# Minibinder edits against a bacterial hypoxanthine phosphoribosyltransferase

The target is a bacterial hypoxanthine phosphoribosyltransferase.

Target sequence: MEQDMRMMIEEEEIKRRVKELGKTIGEFYSGKNPLVVGVLKGAFIFIADLIREMEIPCEVDFIDVKYYGGKEPGMKVRIERDIKYPVEGRNVLLVDTVLDTGETLSFLVDHFKKLGASSVEVCVLLKKRKERRKEIKPKWVGFEIPDVFVVGYGLDENESYRNARSIFQV

Starting binder sequence: GDSETASEIFERYFEAYLDGEFDTFAEVFAAFDKEVGENPDLDEDMVERVKLIAEDLAEVLEAQ

Computed backbone of the complex, before any changes:
Amino acid sequence: MEQDMRMMIEEEEIKRRVKELGKTIGEFYSGKNPLVVGVLKGAFIFIADLIREMEIPCEVDFIDVKYYGGKEPGMKVRIERDIKYPVEGRNVLLVDTVLDTGETLSFLVDHFKKLGASSVEVCVLLKKRKERRKEIKPKWVGFEIPDVFVVGYGLDENESYRNARSIFQV
Amino acid sequence: GDSETASEIFERYFEAYLDGEFDTFAEVFAAFDKEVGENPDLDEDMVERVKLIAEDLAEVLEAQ
């Protein structure tokens, strides 16, 4: 008996939801020229699909963060490579695929606020149901999911290729 | 398995581009194409999907 991946969210559900998100976000930022910041790694596919559906002028950049530290309380997050666009006065939209502990996104929200962003909002495709030390409330959530390990849609590709566009629980 | 996926390979080159190791997306695509061409075990449908996504992003980034 092999351990199987279980399909959690089908490709068509993801496609439909990303289209809804894009429309809603595009309406919210209409005329505001948001700075859309993808959080590497894992956001690559999601941000590409999302901005296609927003249908408004926006500028896109990517931020690379890494975890450092051991088992001590509090996760250490460091920026490996910051965005190139000036942040002051901008309306920033942070995009990440999964909200897990919220430590990375909480750190980045604070980071862009300190740089003088006029606003900072968060969009995630997947929000895990779990208690978090830091309160973070993304303005947009694609799906709320159990606190389980997930793959697919740019999270971890595998060779089951019809399902590379779906999200699976492991 | 030990193999990188097409997405993981592209992300390495995309990060190198962001770090200034490539001047253009054409150079990124050339490096990506060479590496995936040397790996016959990669799924061609996945390679094509990654290329399409990468082209969309390149177009956005180059326009700004």

All structures and effects on binding are computed estimates, and none has been tested experimentally.

## Trial 1: E15Q

E15Q lowers this binder's predicted affinity. Binder E15, in helix 1, rests against target L40 and forms a salt bridge with target K41, although it also lies near the like-charged target D64. Glutamine probably gives up the charge pairing for little in return, but the variant cannot be placed reliably on the target. The starting binder remains the working design.

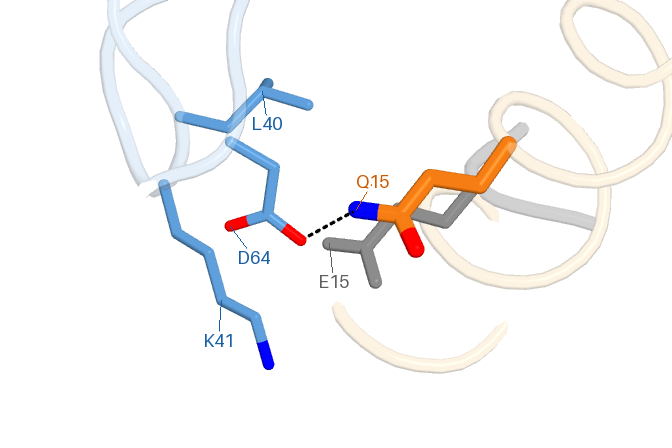
E15Q near target L40, K41 and D64, with the old side chain gray, the new one orange and target residues blue. Throughout, dashed lines are the polar contacts of just the one model drawn; the text follows the consensus of the predictions, so the two can differ.

## Trial 2: V60I

For V60I, the predicted verdict is roughly neutral for binding. This helix 3 side chain moves from target I51 to target V60, apparently trading one hydrophobic contact for another. The edit is not kept.

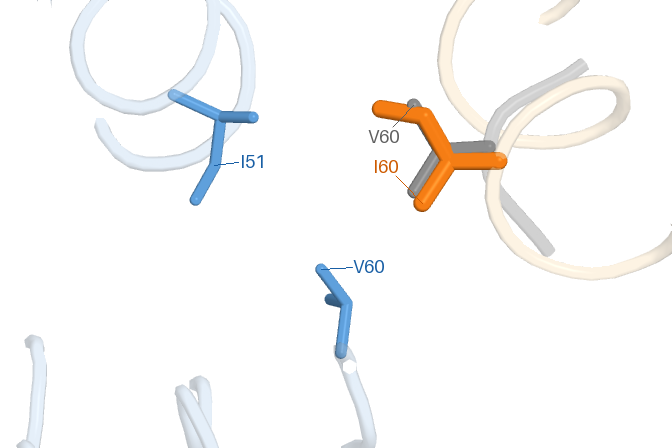
Binder V60I beside target I51 and V60.

## Trial 3: E11K/L61F

When E11K/L61F is modeled, the complex is strongly destabilized. Binder E11 originally grazes target K41, G42 and F44, while binder L61 contacts target V60. Lysine might repel target K41, or phenylalanine might crowd its site, but there is no dependable pose to check either idea. Both edits are dropped.

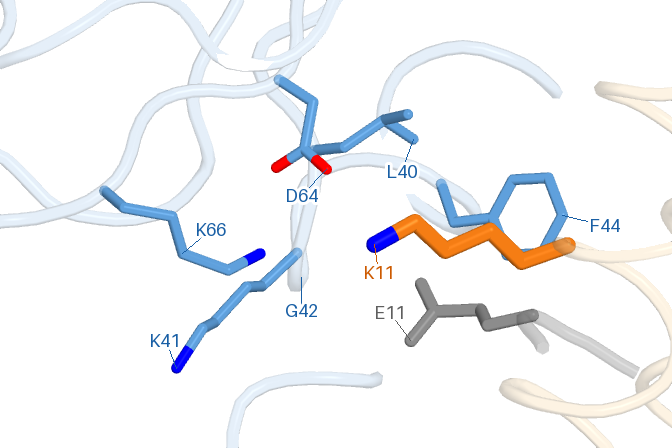
E11K with target L40, K41, G42 and F44.

## Trial 4: S7Q/E15L/R49W

Computation gives S7Q/E15L/R49W tighter binding to the target. Binder R49 sits close to another positive residue, target R165, whereas W49 lies against target I45, Y153, A164 and R165. Binder L15 exchanges a salt bridge for packing with target L40, F62 and R81, and binder Q7 reaches target I45.

Less charge repulsion and more buried nonpolar surface plausibly explain the gain, though no single edit can be credited. All three enter the working design.

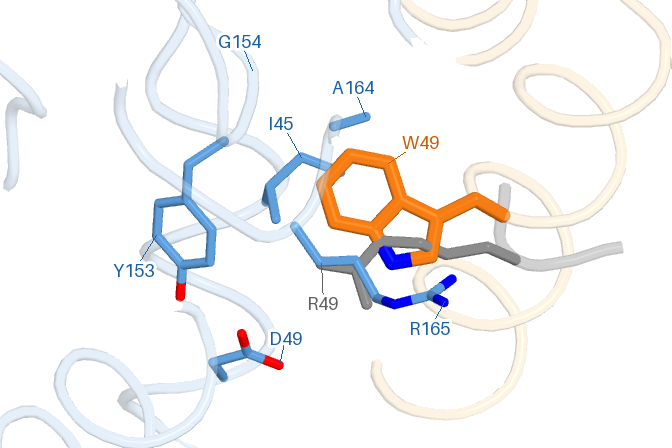
R49W among target I45, Y153, A164 and R165.

## Trial 5: D43N

D43N leaves predicted affinity about where it was. Binder D43, in a loop, contacts target E159, while asparagine only brushes target S160 and Y161. Elsewhere, binder Q7 gains hydrogen bonds to the target backbone and binder W49 loses target A164, with no evident net benefit. The working design keeps D43.

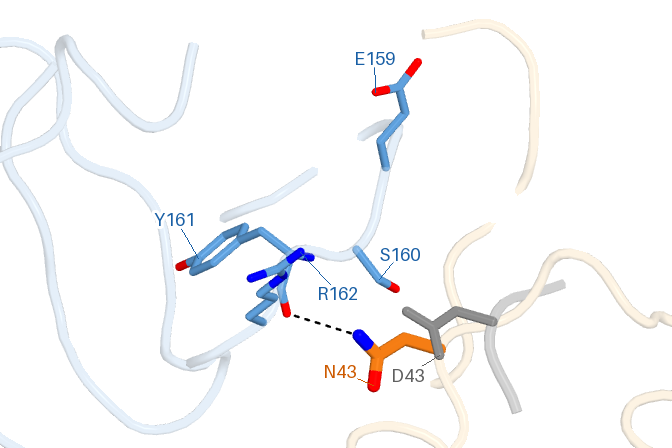
D43N beside target E159, S160, Y161 and R162.

## Trial 6: E11I/I53K

The predicted verdict on E11I/I53K is that it stabilizes binding. Binder I11 keeps the glutamate's contact with target F44 and adds target L40 and K41. Binder K53 still lies along target I45 and now forms a salt bridge with target D49.

Lysine seems suited to this boundary, since its carbon chain can cover a nonpolar residue while its charged tip reaches an acid. The edits' separate shares are unknown, and both are carried forward.

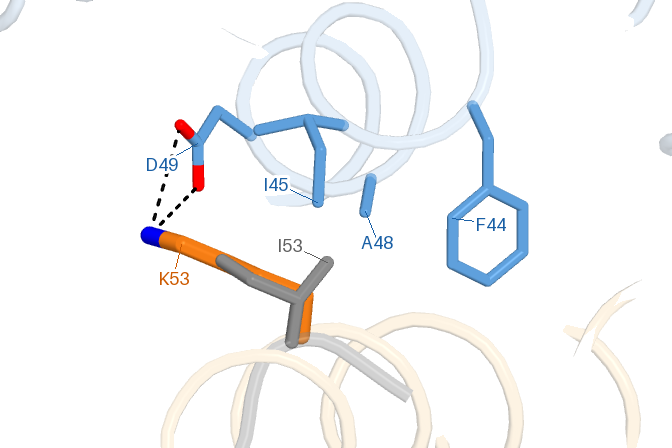
I53K with target F44, I45, A48 and D49.

## Trial 7: T5K/F14W

With T5K/F14W modeled, the complex is essentially unaffected. Binder T5 has no consistent partner, and lysine only skims target E157 and E159. Binder W14 meets target F62 just as phenylalanine does, so the larger ring appears to add little. Neither edit is kept.

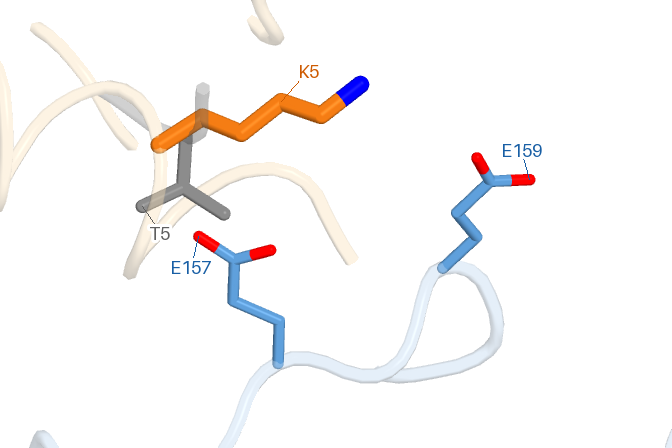
T5K near target E157 and E159.

## Trial 8: D45F

Computed binding for D45F is largely unaltered. Binder D45, in helix 3, leans on target Y161, but phenylalanine makes only glancing contact there. Having two aromatic rings nearby does not ensure that they pack. The working design is unchanged.

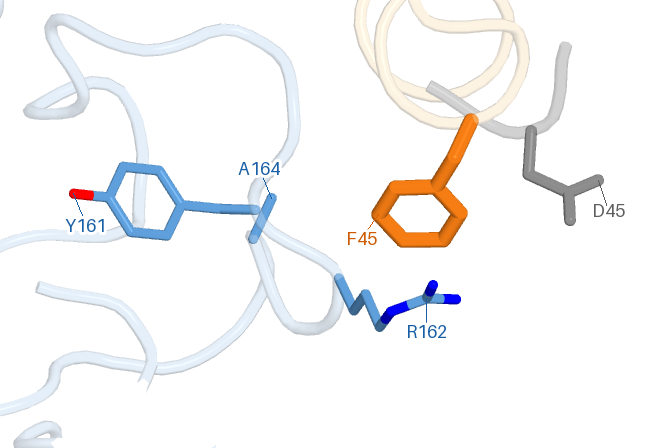
D45F beside target Y161, R162 and A164.

## Trial 9: A54E/E59D

A54E/E59D reduces the binder's expected affinity. Binder E59 forms a salt bridge with target R52 that the shorter aspartate does not maintain. Binder position 54 hardly reaches target F44 with either side chain, but now holds a charge near that nonpolar ring. Either change could be responsible, and both are discarded.

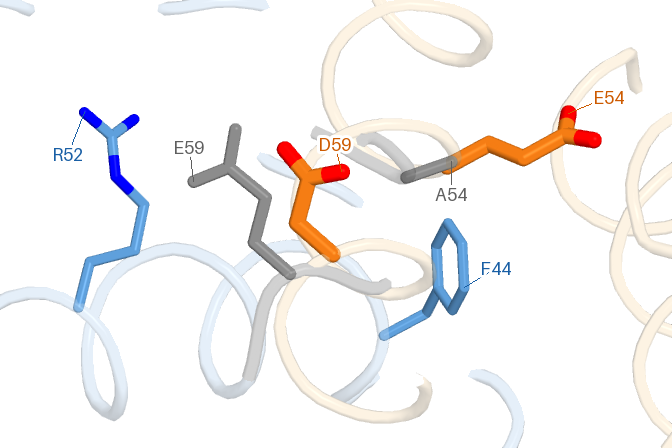
A54E/E59D with target F44 and R52.

## Trial 10: L18A/D19P/L57T

For L18A/D19P/L57T, the predicted verdict is strongly destabilizing. Binder D19 loses its salt bridges with target R81 and K84, leaving binder A18 and P19 simply resting against K84. Proline may also distort helix 1. Binder L57 contacts target F44, A48 and I51, of which threonine keeps only I51. These possible costs cannot be separated, and none of the edits is kept.

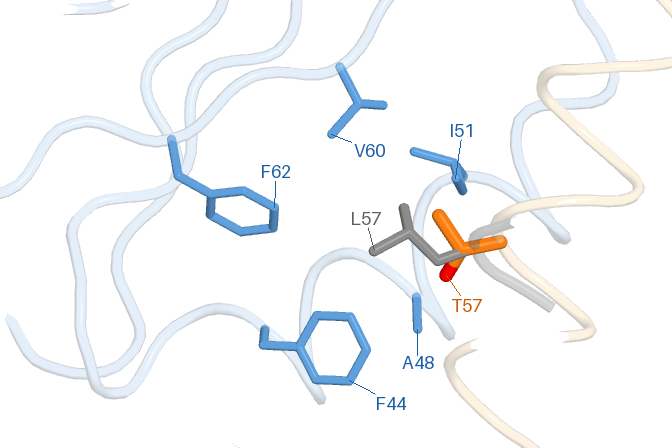
L57T among target F44, A48, I51, V60 and F62.

## Trial 11: L57V

Modeling L57V leaves the complex about as stable as before. Valine preserves the binder's contacts with target F44, A48 and I51, suggesting that a smaller nonpolar side chain is enough for this patch. The working design retains L57.

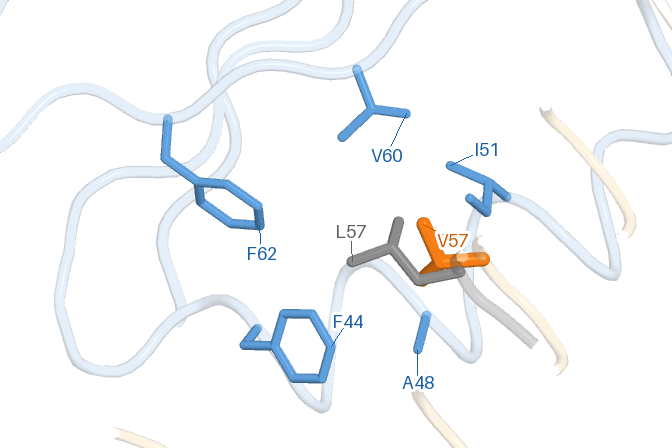
L57V among target F44, A48, I51, V60 and F62.

## Trial 12: D56V

D56V is computed to bind the target more tightly. Binder D56 forms a salt bridge with target R52 but also sits near the negative target D49. Valine instead packs against target A48, I51 and R52.

Added hydrophobic contact and relief of repulsion probably outweigh the loss of this salt bridge and of the one from binder E59 to target R52. D56V joins the working design.

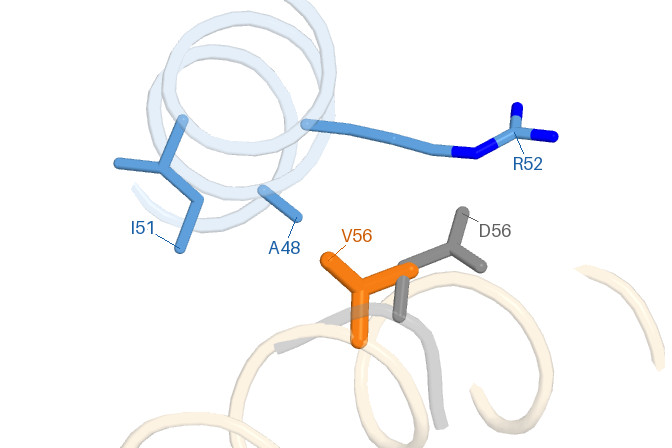
D56V against target A48, I51 and R52.

## Trial 13: D45N/L57Q

D45N/L57Q sharply lowers predicted affinity. In the working design, binder D45 contacts target Y161, and binder L57 sits among target F44, A48 and F62. The variant has no reliable bound pose. A polar amide in that hydrophobic patch is a likely cause, although L57Q is not tested alone. Both edits are dropped.

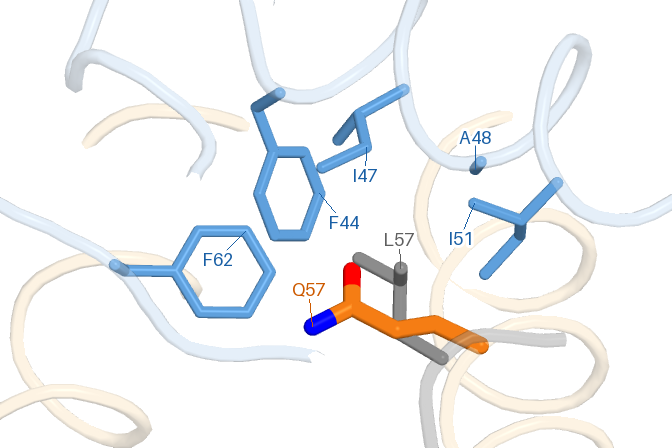
L57Q, laid onto the earlier design's pose, with target F44, A48, I51 and F62.

## Trial 14: T5S/M46N/V50I

The predicted verdict on T5S/M46N/V50I is about neutral. Binder M46 covers target S160, Y161 and A164, whereas asparagine only grazes A164. Binder S5 and I50 make marginal contact with the target. Three other binder residues also lose target Y161, so the contacts do not explain the even result. The edits are not kept.

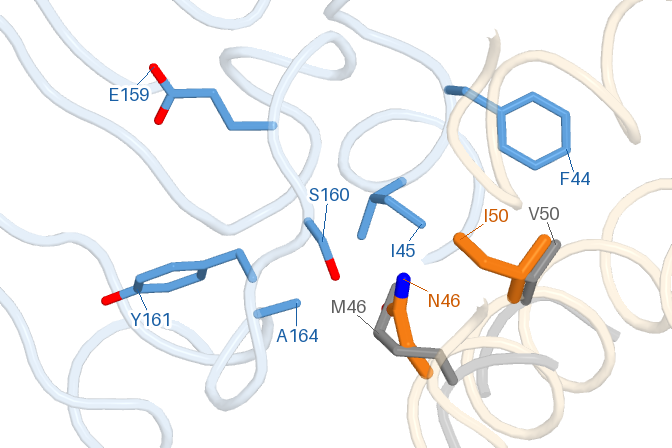
M46N/V50I with target F44, I45, S160, Y161 and A164.

## Trial 15: Q7I/Q64D

When Q7I/Q64D is modeled, the complex is destabilized. Binder I7 touches target F44 and I45 but lacks the glutamine's hydrogen bond to the backbone of target G154. Binder Q64 hydrogen-bonds to target Y85 and the backbone of target V60, while aspartate holds no lasting contact, perhaps being repelled by target E59. Lost hydrogen bonds at either site could explain the result, and both glutamines stay.

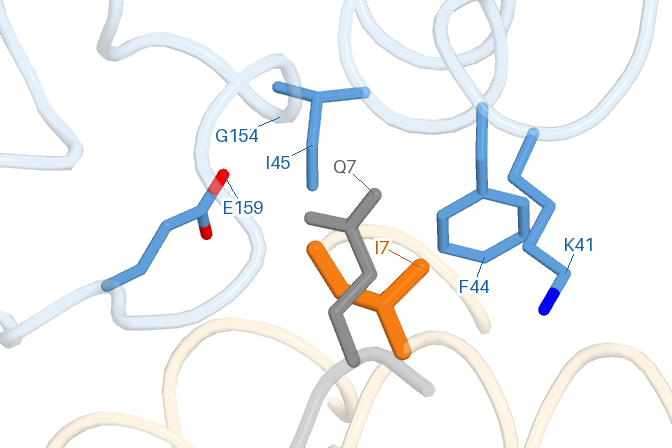
Q7I near target F44, I45 and G154.

## Trial 16: A54D

Computation gives A54D much weaker binding. Both side chains scarcely touch target F44, so direct contact explains little. Elsewhere, binder L18 loses target F62, and binder M46 loses target S160 and Y161. Aspartate is charged and a poor helix former, so it may unsettle helix 3. The working design keeps A54.

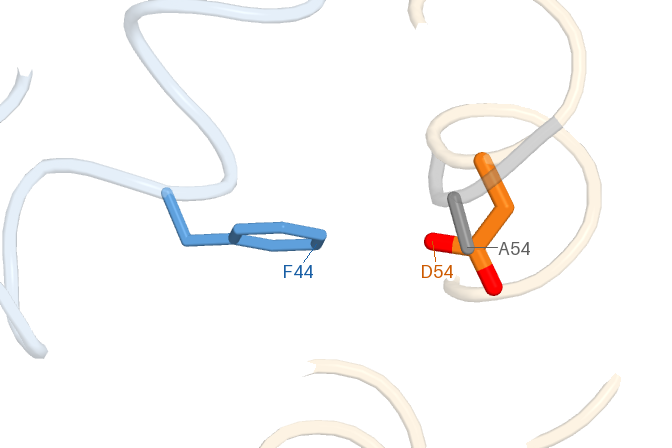
A54D near target F44.

## Trial 17: S3R/L15Q

S3R/L15Q lowers the binder's predicted affinity. Binder position 3 has no consistent target partner before or after. Binder L15 contacts target L40, whereas glutamine lies against target R81. Losing the leucine pairing is the more plausible cause, though it is not isolated. Neither edit is kept.

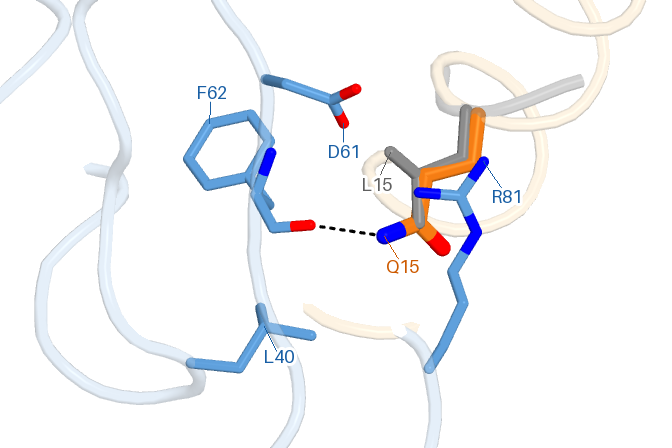
L15Q, with the old binder laid onto the new pose, beside target L40, D61, F62 and R81.

## The final design

The best design is the working design from trial 12, carrying S7Q/E11I/E15L/R49W/I53K/D56V. It is predicted to bind far better than the starting binder, and its interface is modeled with confidence.

Final binder sequence: GDSETAQEIFIRYFLAYLDGEFDTFAEVFAAFDKEVGENPDLDEDMVEWVKLKAEVLAEVLEAQ

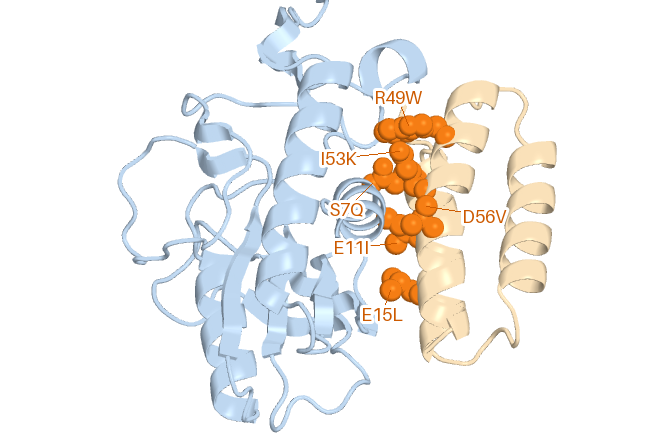
The final complex, with the target pale blue, the binder pale orange and side chains that differ from the start as orange spheres.

## What this target wants from a binder

The predictions favor nonpolar coverage of target L40, F44, I45, A48, I51 and F62. Binder F10, I11, F14, L15 and L18 supply it from helix 1, and binder V56, L57 and V60 from helix 3. The large aromatic W49 of the binder extends this surface to target Y153, Y161, A164 and R165.

Polar side chains are favored where they have a specific partner. Binder K53 pairs with target D49, binder D19 pairs with target R81, and binder Q7 and Q64 hydrogen-bond to the target backbone. Where a salt bridge comes with a nearby like charge, as at binder positions 15 and 56, the better designs use a hydrophobic residue instead.

The predictions argue against aspartate at binder position 54 and glutamine at 15. With less certainty, because these edits come in combinations, they also disfavor polar residues at binder position 57, proline at 19, lysine at 11, phenylalanine at 61, and replacing the glutamines at 7 and 64.